# A Nanobody Against the Myosin-IXb Rho-GAP Domain

Our target is the Rho-GAP domain of human unconventional myosin-IXb.

Target sequence: DSLTSDKASVPIVLEKLLEHVEMHGLYTEGLYRKSGAANRTRELRQALQTDPAAVKLENFPIHAITGVLKQWLRELPEPLMTFAQYGDFLRAVELPEKQEQLAAIYAVLEHLPEANHNSLERLIFHLVKVALLEDVNRMSPGALAIIFAPCLLRCPDNSDPLTSMKDVLKITTCVEMLIKEQMRKY

Starting nanobody, numbered sequentially rather than by an antibody scheme: QLQLVESGGGLVQAGGSMRLSCAASGSIAGYMMGWHRQAPGKQRELVAAIGRDRTSYDDSVKGRFTISRDNTKNTVYLQMNSLKVEDTAVYYCARLSYSDSGPRFYWGQGTQVTVSS

Every structure here, and the effect of every replacement, is computed rather than measured.

## CDR2 and its neighbouring loops

We begin in the binder's CDR2, with leucine in place of Ala49 and tryptophan in place of Gly51. Bearing these replacements, the binder is predicted to bind far less strongly. Ala49 originally rests against the target's Pro161 and Leu162, and Gly51 just grazes Pro161. The variant has no reliable placement, so we can only infer that there is little room here.

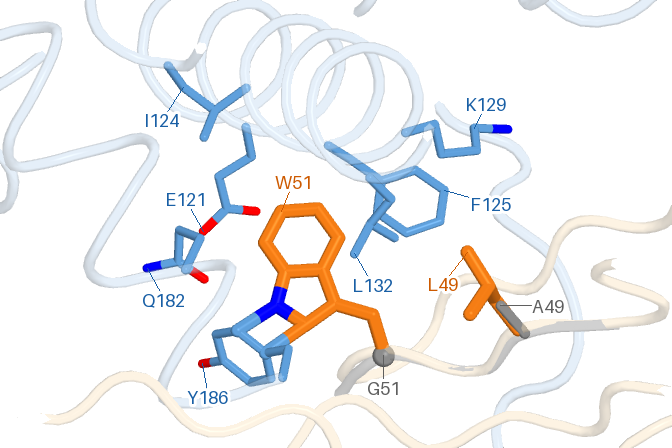
Leucine at 49 and tryptophan at 51 (orange), with the old binder (gray side chains) overlaid on the new pose and target residues including Phe125 and Tyr186 (blue). In every panel, a dashed line is a polar contact in that particular model; the text goes by what most predictions agree on, which may be fewer bonds.

Next come proline in place of Met32 in CDR1 and, in CDR3, glycine in place of Asp100 and tyrosine in place of Pro103. With these, predicted binding holds about steady. Tyr103 trades the target's Ile146 for Pro150 and Ile171, keeping Val168. But Gly100 cannot make the aspartate's salt bridges to target Lys70 and Arg74, and Pro32 holds only target Met165. Gains and losses may cancel, and we keep the starting design.

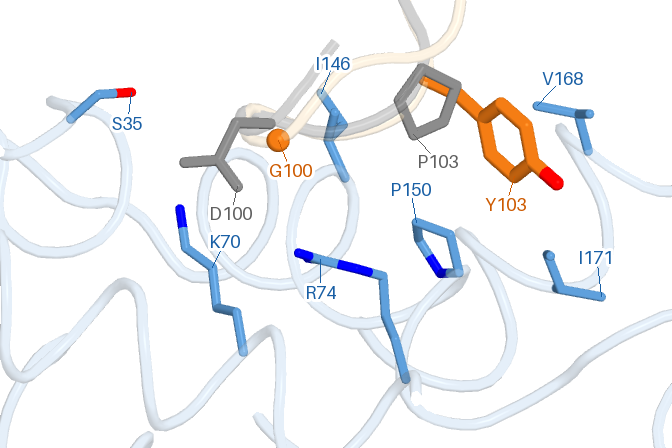
Glycine at 100 and tyrosine at 103, with target Lys70, Arg74, Pro150 and Ile171.

Now take glutamate in place of Gly34 in CDR1, isoleucine in place of Ala49 and glutamine in place of Gly51. Predicted affinity goes down sharply, and no dependable pose emerges. All three small residues lie along the target's stretch from Pro161 to Met165. Crowding is plausible, as is an awkward charge beside that methionine, but we cannot separate them.

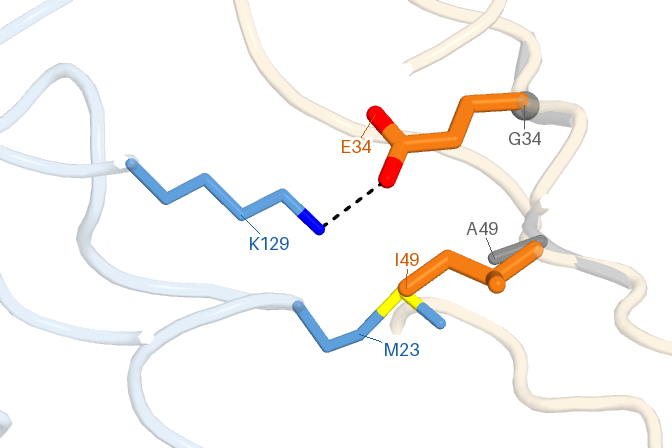
Isoleucine at 49 and glutamate at 34, with the old binder overlaid on the new pose beside target Met23 and Lys129.

Consider leucine in place of Thr55 in CDR2 and tyrosine in place of Phe105 in CDR3. The prediction places this variant below the best design so far. Position 55 only brushes target Pro161 either way. Tyr105 adds a hydrogen bond to the backbone of target Met165 and reaches Val168 and Leu169, yet the binder's Asp100 loses both salt bridges. That loss may outweigh the local gains.

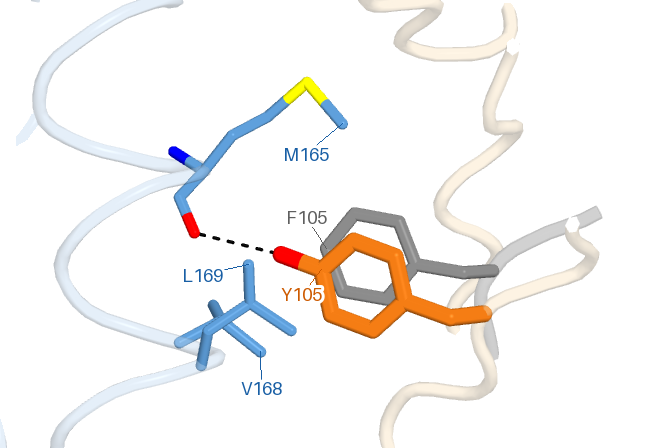
Tyrosine in place of Phe105, with target Met165, Val168 and Leu169.

What about isoleucine in place of Ser56 in CDR2, alone? It is a large predicted loss for binding. Serine sits against the target's Asp160 and Pro161 and hydrogen-bonds to the backbone of Leu162, near the start of a helix. Isoleucine is bulkier and has no hydroxyl, and either difference could explain why the pose becomes uncertain.

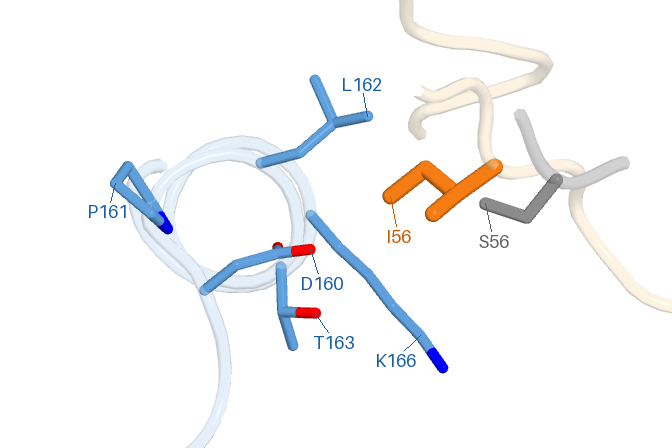
Isoleucine in place of Ser56, with target Asp160, Pro161 and Leu162.

## CDR3 and the surface around target Val168

We try leucine in place of Met32, methionine in place of Asp100 and leucine in place of Ser101. Bearing these, the binder is expected to bind much more weakly, and it cannot be placed with confidence. Asp100 engages the target's Ser35, Lys70 and Arg74, while Ser101 bonds to the backbone of target Arg33. Hydrophobic side chains cannot supply those polar bonds, though losing Met32's fit against target Pro161, Ser164 and Met165 may also matter.

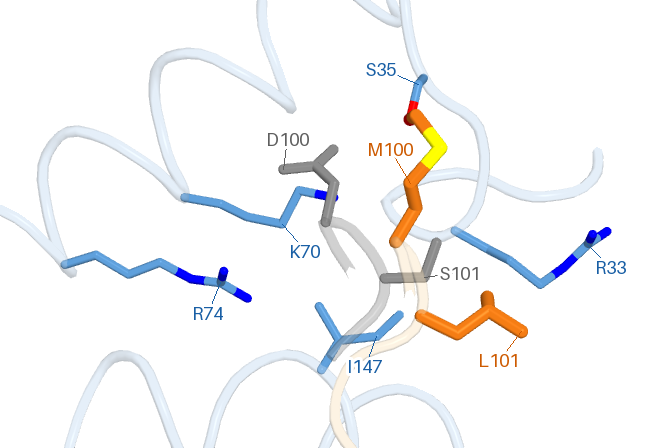
Methionine at 100 and leucine at 101, with target Arg33, Ser35, Lys70 and Arg74.

The next variant has methionine in place of Ala49 and aspartate in place of both Tyr98 and Phe105. With these, modelled binding weakens greatly, leaving no trustworthy pose. We have enlarged position 49 again and put charges where aromatic rings graze target Val168 and rest on Met165. Either could be responsible.

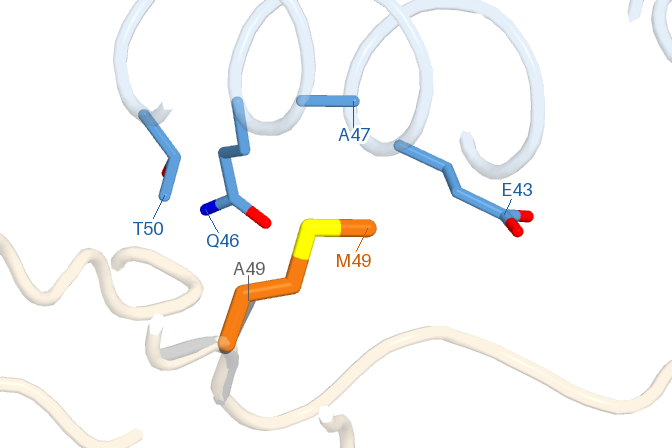
Methionine at 49, with the old binder overlaid on the new pose beside target Glu43, Gln46 and Thr50.

Now we put only isoleucine in place of Tyr98. Predicted affinity goes up, and we carry Ile98 forward. The tyrosine scarcely reaches target Val168, and the isoleucine makes no consistent contact, so the contacts do not explain this gain.

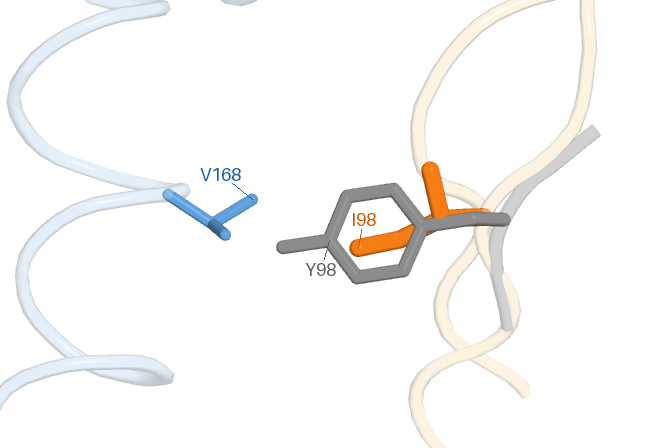
Isoleucine in place of Tyr98, with target Val168.

On that background come isoleucine in place of Ser56 and valine in place of Leu96 in CDR3. The prediction puts the pair far below the best design so far, with no settled pose. Ser56 here hydrogen-bonds to both Asp160 and Leu162 of the target. Since isoleucine at 56 is damaging alone, it probably accounts for much of the drop.

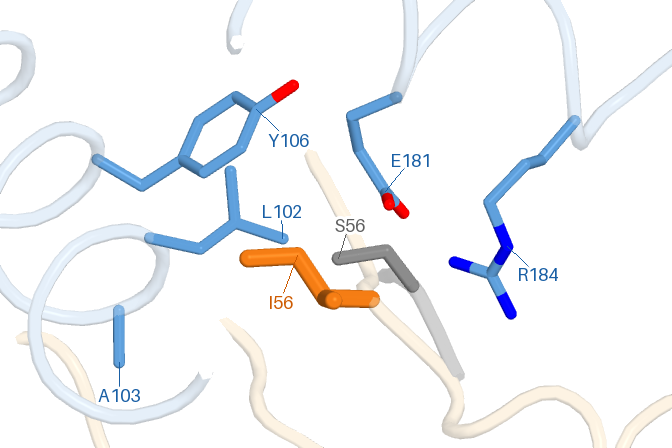
Isoleucine at 56, with the old binder overlaid on the new pose beside target Tyr106, Glu181 and Arg184.

Valine in place of Leu96 returns, now with serine in place of Ala29 in CDR1. This is a predicted loss for binding. Position 29 has no lasting contact in either form. Leu96 spans the target's Met165 and Val168, whereas the shorter valine reaches only Met165, and the binder's Leu46 and Arg54 also lose contacts. Shorter reach is the likelier cause, though it is not isolated.

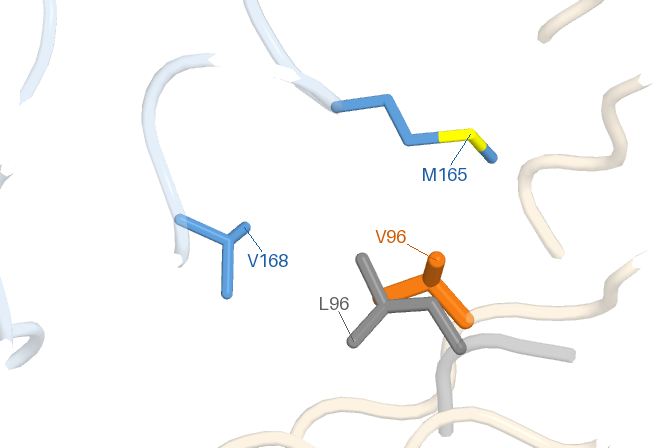
Valine in place of Leu96, with target Met165 and Val168.

## The CDR3 tip, between target Pro150 and Ser35

Here are proline in place of Met32 and tyrosine in place of both Ser101 and Pro103. Bearing all three, the binder is predicted to bind more strongly, and we keep them. Pro32 again holds only target Met165. Tyr103 leaves target Ile146, retains Pro150 and Val168, and adds Ala149, Ile171 and a hydrogen bond to the Leu153 backbone. Tyr101 bonds to target Ser35 instead of Arg33, while the binder's Asp100 loses its own bond to Ser35. The binder's Ile98 now meets target Pro150.

Recall that Pro32 and Tyr103 give no net gain alongside Gly100. Keeping the aspartate may be the difference, but positions 98 and 101 differ too.

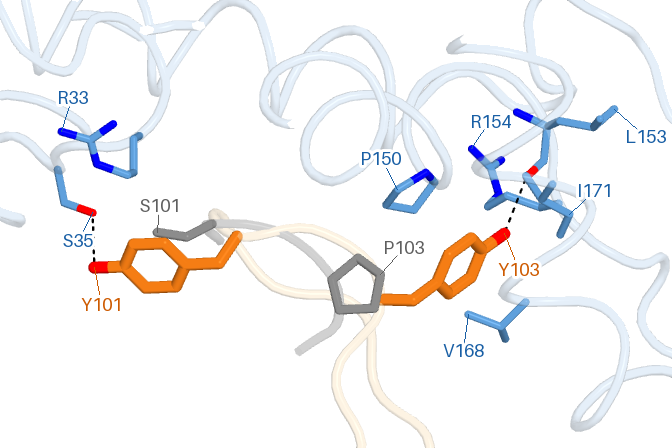
Tyrosines at 101 and 103, with target Ser35, Pro150, Leu153 and Ile171.

Next are asparagine in place of Gly30 in CDR1 and isoleucine in place of Tyr103. With these, predicted binding improves slightly, and both go forward. Position 30 makes no stable contact before or after. Ile103 gives up target Ala149 and Leu153 but keeps Pro150, Val168 and Ile171, and its backbone hydrogen-bonds to that of target Ile146. The binder's Phe105 also picks up target Leu169. The loop may sit better, though we cannot exclude a contribution from Asn30.

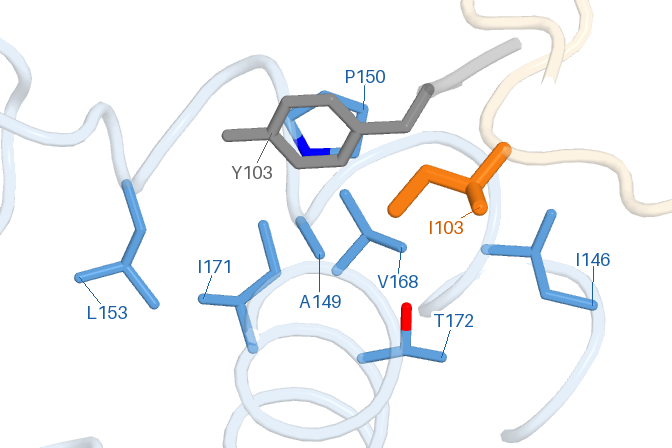
Isoleucine in place of Tyr103, with target Ile146, Pro150, Val168 and Ile171.

Now consider leucine in place of Ala49 with phenylalanine in place of Ile98. Predicted affinity falls steeply, and the placement is unreliable. Both replacements enlarge residues already touching the target, at its Pro161 and Leu162 and at its Pro150 respectively, so either might overfill its space.

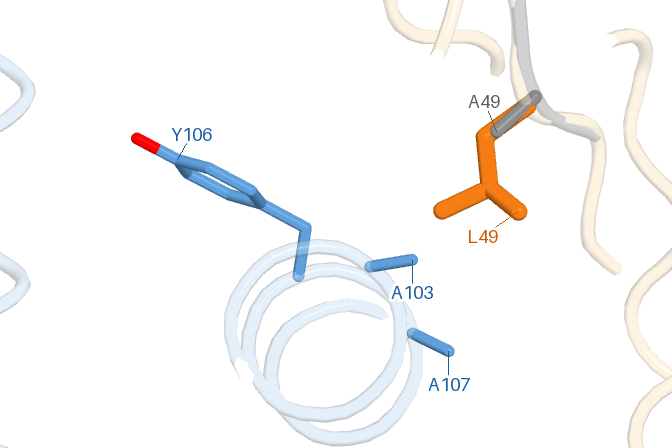
Leucine at 49, with the old binder overlaid on the new pose beside target Ala103, Tyr106 and Ala107.

We put glycine in place of Tyr101. The prediction places this variant above the best design so far, and we keep it. Glycine loses the tyrosine's bond to target Ser35 and only skims Arg33, Ile146 and Ile147. But the binder's Asp100 regains its bond to Ser35 and forms a salt bridge with target Lys70. Removing the ring seems to free its neighbour, which apparently outweighs Ile103 losing target Ile171 and Phe105 losing target Met165.

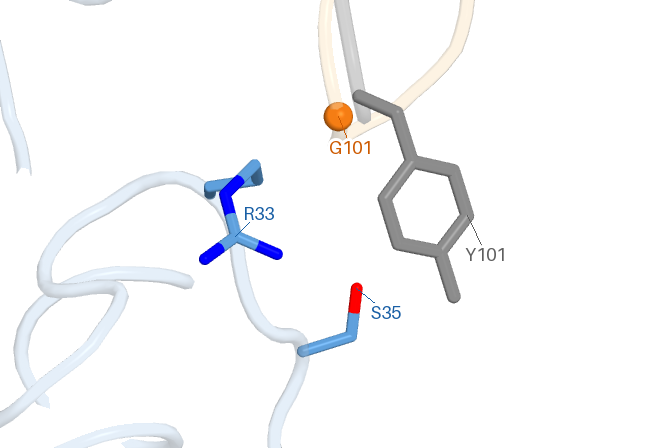
Glycine in place of Tyr101, with target Arg33 and Ser35.

## The whole interface

That variant is our best overall, carrying Asn30, Pro32, Ile98, Gly101 and Ile103. It is predicted to bind far better than the starting design, with a confidently modelled interface.

Final sequence: QLQLVESGGGLVQAGGSMRLSCAASGSIANYPMGWHRQAPGKQRELVAAIGRDRTSYDDSVKGRFTISRDNTKNTVYLQMNSLKVEDTAVYYCARLSISDGGIRFYWGQGTQVTVSS

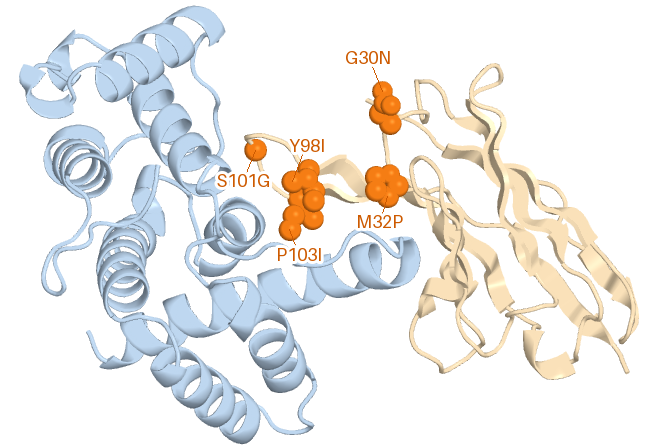
The final complex, with the target pale blue, the binder pale orange and the side chains that differ from the start as orange spheres.

So what does this target want? Around its Asp160, Pro161 and Leu162, the predictions favor small binder residues: a hydrogen-bonding serine at 56 and alanine at 49. Every variant enlarging 49 or 51 fares much worse, although none tests either alone. Nearby, the binder's Leu46 supplies hydrophobic contact and Asp58 pairs with target Lys166, but neither is varied.

Across the target's Pro150, Met165, Val168 and Leu169, the predictions favor nonpolar side chains of suitable reach: leucine at 96, isoleucine at 98 and 103, and phenylalanine at 105, with proline accepted at 32. At the target's Ser35, Lys70 and Arg74, they favor aspartate at 100, with glycine preferred to tyrosine beside it.

They argue against crowding CDR2, putting charge on the hydrophobic surface, and gaining local contacts at the expense of the binder's Asp100.